# Side-chain swaps in a nanobody against a Treponema protein

The starting design is a 116-residue nanobody set against a largely helical surface of a putative Se/S carrier protein-like domain-containing protein from Treponema. All structures and binding outcomes here are computed, not measured.

Target sequence: MKEYLITFHTHYDSLVCMRAVNKTDNAKTGELTAKLVPVPRSVSSSCGTALKLIFKEGLAFDKDYFSQFDYDAFYYLSEDGKYVEV

Starting nanobody: QVQLVESGGGLVQPRGSLRLSCAASGFTFSLSLMSWYRQAPGKEREMVSTINARRGVTNYSDSVKGRFTISRDNAKNTVYLHMNSLKPEDTAVYYCNADNGLSDPWGQGTQVTVSS

Modelled complex:
């Protein structure tokens, strides 16, 4: 299982991204989970909404897919619980 | 009222070309992520291509990369899908989708049939 977090400039941008991901085959089968969450304090001190992505084992991550969305930053959650910008 | 109207579908020979159009009204087209999806009989609707509003960044499914080109004309509130090197596997109903963060409306679809 691999977890990523995307931050956005506006709530509207997060909704566009979430809806596009949820239209994918991987999301429909449950192999990719996309959920809006509060921005973690370790990532930003400001309030906001982020998109949490959870990839089931064996599903490849393709960051280039996300270039179509107007996001702020993209993070990987390391094994020790730290968000690492990618 | 929000409308997306697809056109340009039809019957075409293998290795042929088609251009699909999607005319939009009732929302701010220039701020919307515009997308083409398709659905073949008995299959789930799948993404074909997207083009974002701000930077015109395009994305394509692996099955259409190098053959299809998405473009938009904000002055005409229209998104296009230029389809080249068509294969029987491209046979589907093609749908236009828009998302500006407020809603994500769909068009009614246009049929593309590539004969074998």

Numbering is sequential along each chain. The nanobody's CDR2 lies along target residues Ser67 to Asp70 and reaches target Asp13, while its CDR3 meets target Tyr12, Val16, Arg19 and Lys23. Leu33 of CDR1 rests on a hydrophobic patch, and the framework touches target Lys23 and Lys28. Each variant is made from the best nanobody so far, the incumbent, and compared with it.

## 1. Ala53 to Gly, Asp104 to Glu

Binder Ala53 has no steady target contact, while Asp104 leans on target Arg19 and pairs with target Lys23. Once glycine and glutamate replace them, the binder is predicted to bind more tightly, and both swaps carry forward.

Glu104 keeps only the salt bridge. Binder Asn52 gains a hydrogen bond to target Asp70, while binder Arg54 stops packing against that residue. Glycine may let CDR2 settle differently, but neither swap is tested alone.

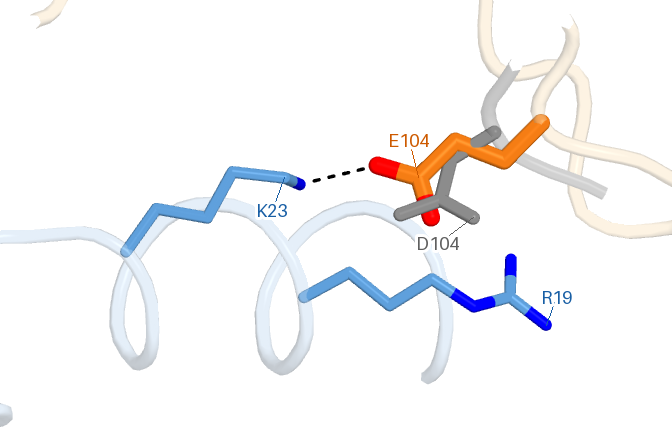
Asp104 to Glu beside target Arg19 and Lys23, with the old side chain gray, the new one orange and target residues blue. These views use one predicted model apiece and draw its polar contacts as dashes; the text goes by what most predictions agree on, which may be fewer bonds.

## 2. Arg55 to Asp

Binder Arg55 hydrogen-bonds to the target backbone at Ser67 and Phe69 and forms a salt bridge with target Asp70. With aspartate here, the binder is expected to stick far worse than the incumbent. No reliable placement emerges, plausibly because attraction to Asp70 becomes repulsion.

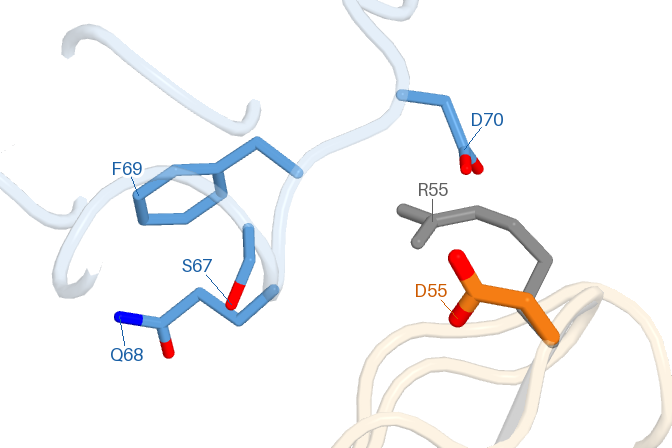
Arg55 to Asp, overlaid on the earlier pose, near target Ser67 through Asp70.

## 3. Asn52 to Asp, Gly101 to Asn

Binder Asn52 hydrogen-bonds to target Asp70 and the backbone of target Gln68, while Gly101 grazes the target helix around Val16. The modelled effect of these swaps is a large reduction in binding. The pose is uncertain; aspartate may sacrifice a hydrogen-bond donor, or asparagine may crowd the helix.

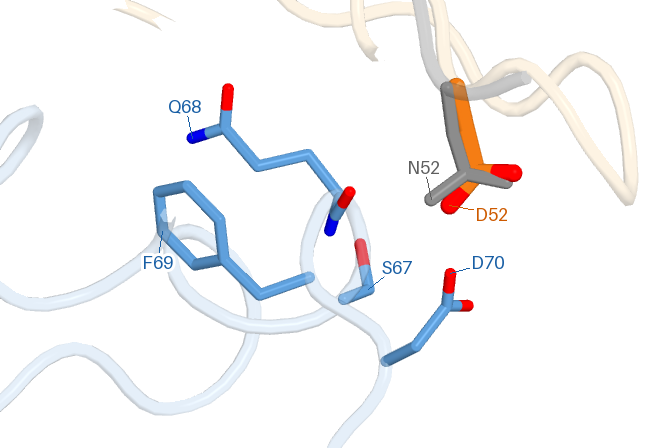
Asn52 to Asp, overlaid on the earlier pose, near target Gln68 and Asp70.

## 4. Arg54 to Ser, Gly101 to Arg, Glu104 to Ser

Binder Arg54 pairs with target Asp13 and Asp70, Gly101 brushes target Arg19, and Glu104 pairs with target Lys23. The prediction reads as a large loss in affinity. No dependable complex results, perhaps because salt bridges vanish from both loops while a new positive charge approaches Arg19.

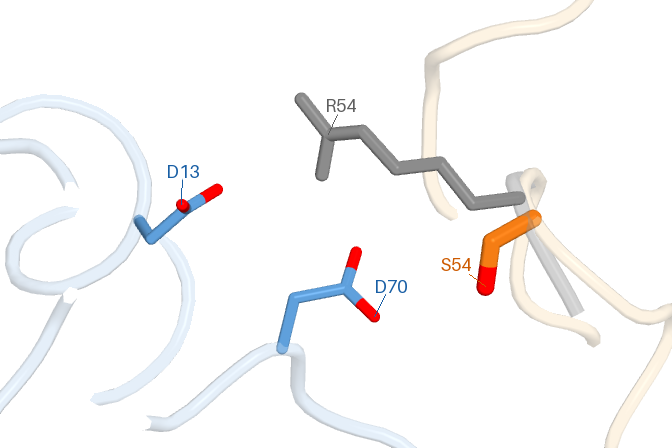
Arg54 to Ser, overlaid on the earlier pose, near target Asp13 and Asp70.

## 5. Arg54 to Ile, Val57 to Ala, Asp99 to Asn

Binder Arg54 bridges target Asp13 and Asp70, Val57 rests on target Ser67 and Gln68, and Asp99 touches target Val16 and pairs with target Arg19. This variant is predicted to engage much less tightly than the incumbent. Its contacts are unresolved, though removing two complementary charges is a likely cause.

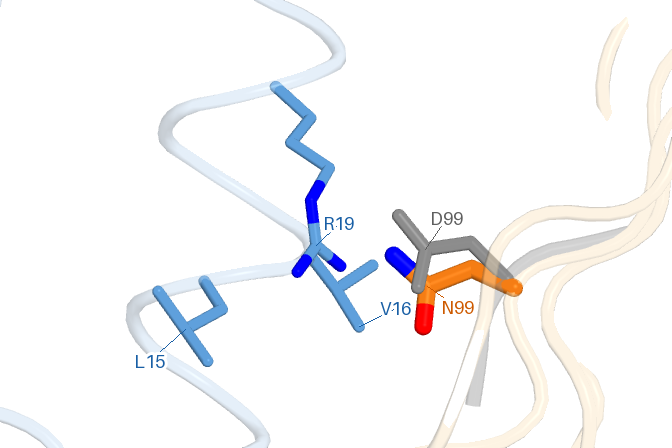
Asp99 to Asn, overlaid on the earlier pose, near target Leu15, Val16 and Arg19.

## 6. Val57 to Lys

Binder Val57 lies against target Ser67 and Gln68. Once lysine takes its place, the modelled binder holds far more loosely. It cannot be placed with confidence, suggesting that a long, charged side chain suits this spot poorly.

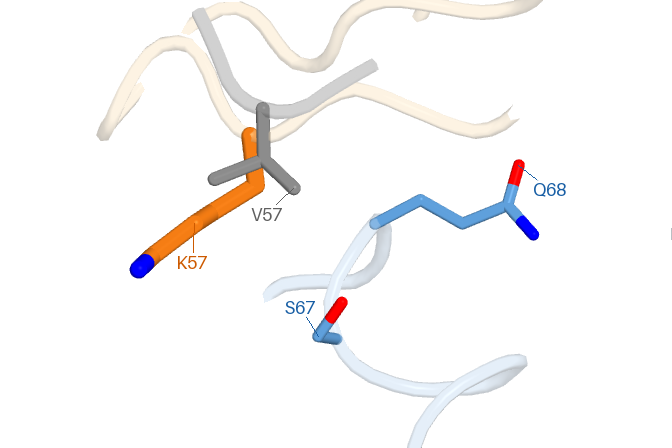
Val57 to Lys beside target Ser67 and Gln68.

## 7. Asn52 to Gly, Asn59 to Gly, Asp99 to Thr

Both binder asparagines press against target Gln68, and Asp99 pairs with target Arg19. The binder bearing these swaps is expected to stick much worse than the incumbent. Its position is unsettled; the glycines may leave Gln68 unsupported, and threonine cannot supply a salt bridge.

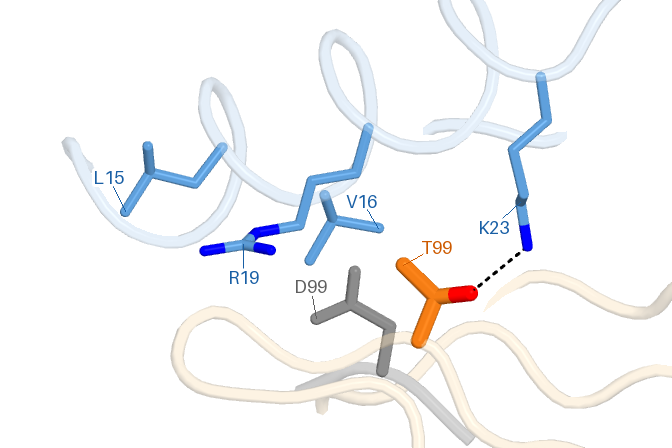
Asp99 to Thr beside target Leu15, Val16, Arg19 and Lys23.

## 8. Leu33 to Glu, Arg54 to Ser, Asn59 to Phe

Binder Leu33 covers target Val16 and Phe69, Arg54 pairs with target Asp13 and Asp70, and Asn59 touches target Gln68. The computed effect on binding is a steep reduction, with no trustworthy pose. Charge on a hydrophobic patch could be costly, although either other swap could contribute.

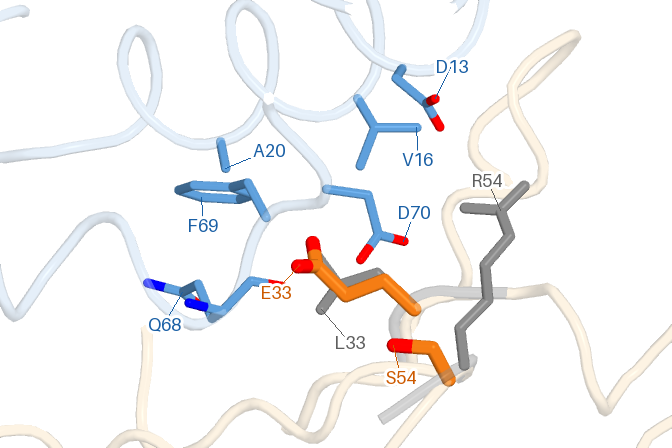
Leu33 to Glu and Arg54 to Ser, overlaid on the earlier pose, near target Asp13, Val16, Phe69 and Asp70.

## 9. Leu33 to Asp, Asn100 to Gly, Glu104 to Met

Binder Leu33 sits on target Val16 and Phe69, Asn100 skims target Tyr12 and Val16, and Glu104 pairs with target Lys23. These swaps point to a large loss in predicted affinity. The geometry is unclear, but burying aspartate and losing the lysine's partner are both plausible penalties.

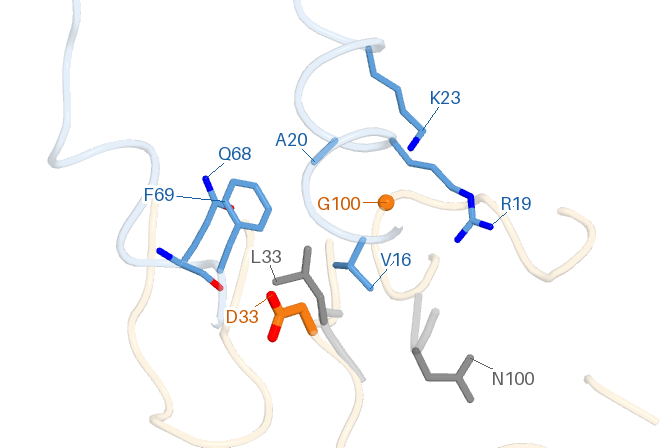
Leu33 to Asp and Asn100 to Gly, overlaid on the earlier pose, near target Val16, Arg19 and Phe69.

## 10. Gly101 to Thr, Glu104 to Ile

Binder Gly101 lightly touches target Tyr12, Leu15, Val16 and Arg19, while Glu104 offsets target Lys23. The variant is modelled to engage far less tightly than the incumbent, and no firm arrangement appears. Branched side chains may distort CDR3, and isoleucine offers no countercharge.

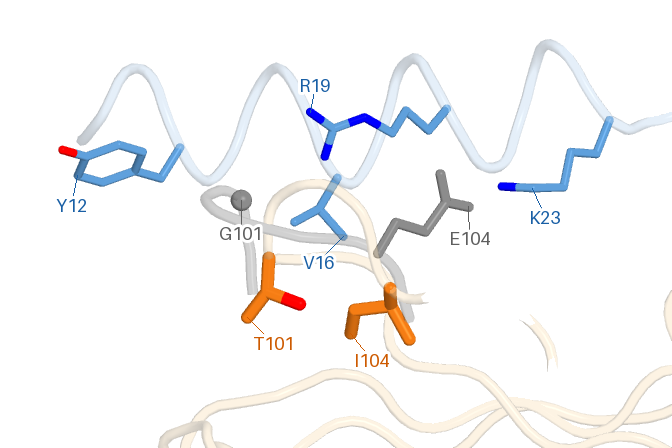
Gly101 to Thr and Glu104 to Ile, overlaid on the earlier pose, near target Tyr12, Val16, Arg19 and Lys23.

## 11. Arg55 to Gln

Binder Arg55 holds both the target backbone and target Asp70. Once glutamine is substituted, predicted binding is much looser, and the placement is unreliable. Glutamine can still donate hydrogen bonds, so the missing charge or shorter reach probably matters.

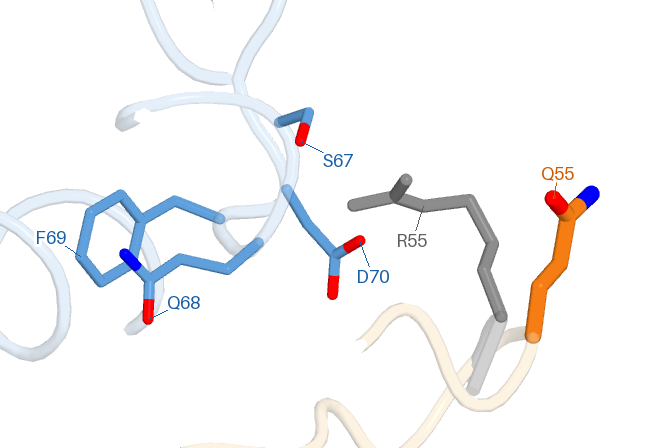
Arg55 to Gln, overlaid on the earlier pose, near target Ser67 through Asp70.

## 12. Arg55 to Tyr, Asn59 to Glu, Asn100 to Gln

Binder Arg55 pairs with target Asp70, Asn59 meets target Gln68, and Asn100 grazes target Tyr12 and Val16. This variant is expected to stick far worse than the incumbent. Its contacts cannot be assigned, but the result fits a need for positive charge at position 55.

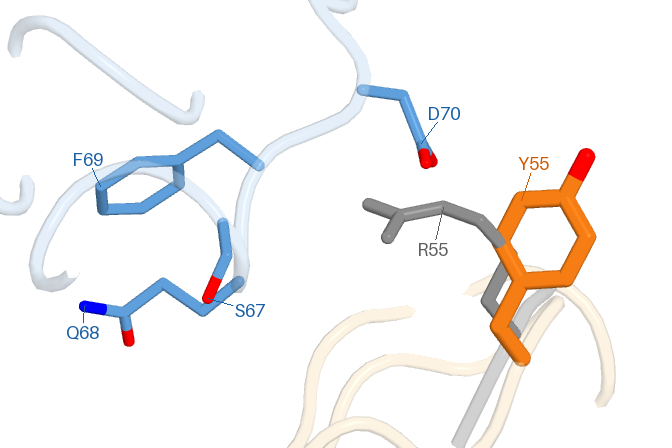
Arg55 to Tyr, overlaid on the earlier pose, near target Ser67 through Asp70.

## 13. Arg55 to Lys, Asn100 to Asp, Glu104 to Asp

Binder Arg55 and Glu104 pair with target Asp70 and Lys23 respectively, while Asn100 makes only glancing contact. The computed effect on binding is an improvement, and all three swaps carry forward.

Lys55 keeps the salt bridge without the backbone hydrogen bonds. Asp104 retains its pairing and again leans on target Arg19, while Asp100 merely brushes target Val16. Extra negative charge near the target's basic helix may help, but no swap is isolated.

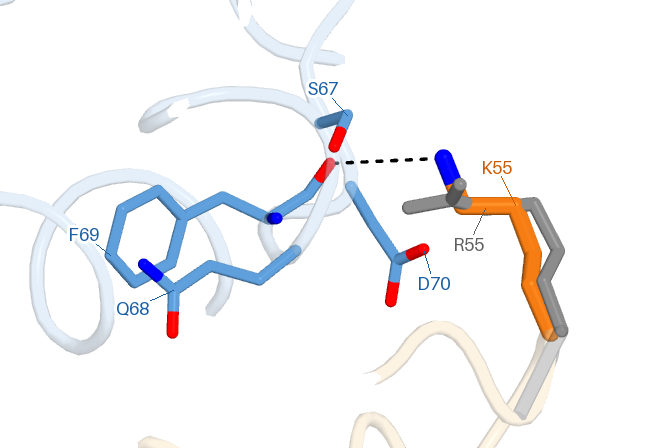
Arg55 to Lys beside target Ser67 through Asp70.

## 14. Leu33 to Val, Arg54 to Leu, Asp104 to His

In this incumbent, Leu33 covers target Val16 and Phe69, Arg54 rests against target Asp70, and Asp104 meets target Arg19 and Lys23. The prediction indicates a large loss in affinity, with no credible pose. Shorter hydrophobic reach and poorer charge matching could each contribute.

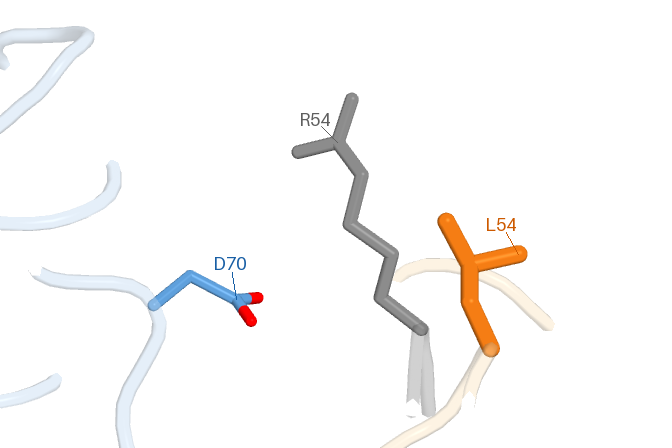
Arg54 to Leu, overlaid on the earlier pose, near target Asp70.

## 15. Arg54 to Tyr

Binder Arg54 touches target Asp70, here without a salt bridge. With tyrosine instead, the binder is predicted to engage much less tightly than the incumbent. The complex is poorly defined; arginine's charge may matter even without close pairing, or the ring may fit badly.

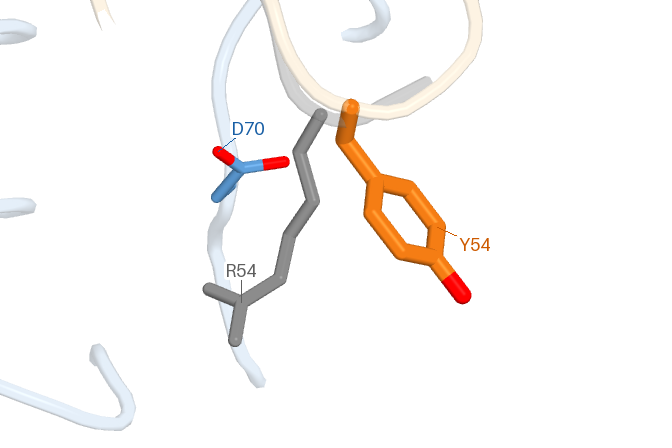
Arg54 to Tyr, overlaid on the earlier pose, near target Asp70.

## 16. Val57 to Ser

Binder Val57 nestles against target Ser67 and Gln68. Once serine replaces it, the binder is expected to hold far more loosely. Ser57 gains a hydrogen bond to the backbone of target Ser67, but this apparently cannot repay the lost nonpolar packing.

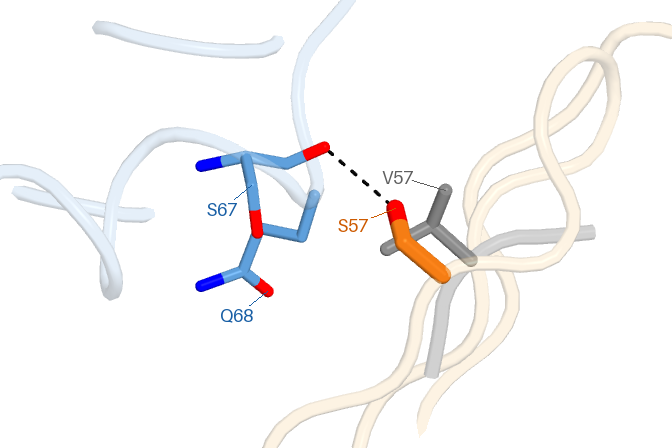
Val57 to Ser beside target Ser67 and Gln68.

## 17. Lys55 to Arg

Binder Lys55 forms a salt bridge with target Asp70. The binder bearing arginine is predicted to stick better than the incumbent, and the swap is kept. Arg55 preserves the bridge and restores hydrogen bonds to the target backbone at Ser67 and Phe69, probably because its broad guanidinium group can reach several acceptors at once.

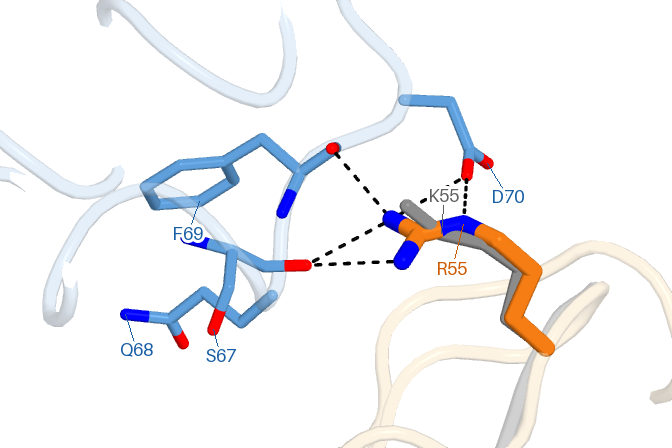
Lys55 to Arg beside target Ser67 through Asp70.

## What the target favors

Variant 17 is the best design overall, with predicted binding far better than that of the start.

Final nanobody: QVQLVESGGGLVQPRGSLRLSCAASGFTFSLSLMSWYRQAPGKEREMVSTINGRRGVTNYSDSVKGRFTISRDNAKNTVYLHMNSLKPEDTAVYYCNADDGLSDPWGQGTQVTVSS

Only Ala53 to Gly and Asn100 to Asp remain as net changes. Neither makes substantial target contact, so direct contacts do not explain the gain; loop shape and longer-range electrostatics may.

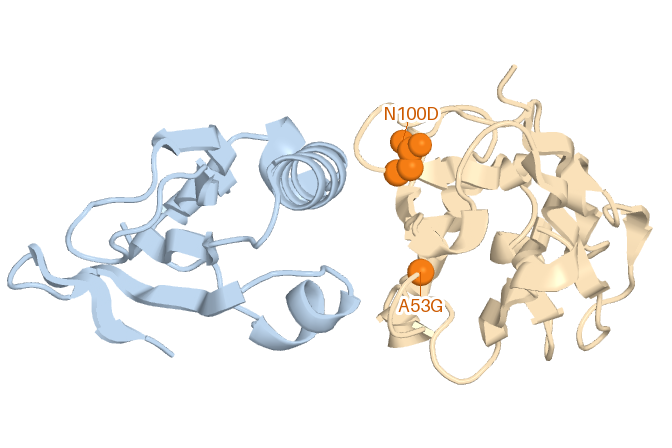
The final complex, with the target pale blue, the binder pale orange and side chains that differ from the start as orange spheres.

The predictions favor positive charge in CDR2 facing target Asp13 and Asp70. Binder position 54 prefers arginine, as does position 55, where lysine is a weaker alternative and aspartate or glutamine is very costly. Position 57 favors compact, nonpolar valine over lysine or serine.

Less directly, the combined swaps favor hydrophobic Leu33 over target Val16 and Phe69, the amides of binder Asn52 and Asn59 beside target Gln68, and glycine at binder position 101. They also favor acidic binder residues at 99 and 104, opposite target Arg19 and Lys23. The changes to avoid, on these predictions, are neutralizing either loop's matching charges, placing charge on the hydrophobic patch, and trading close packing for a lone hydrogen bond.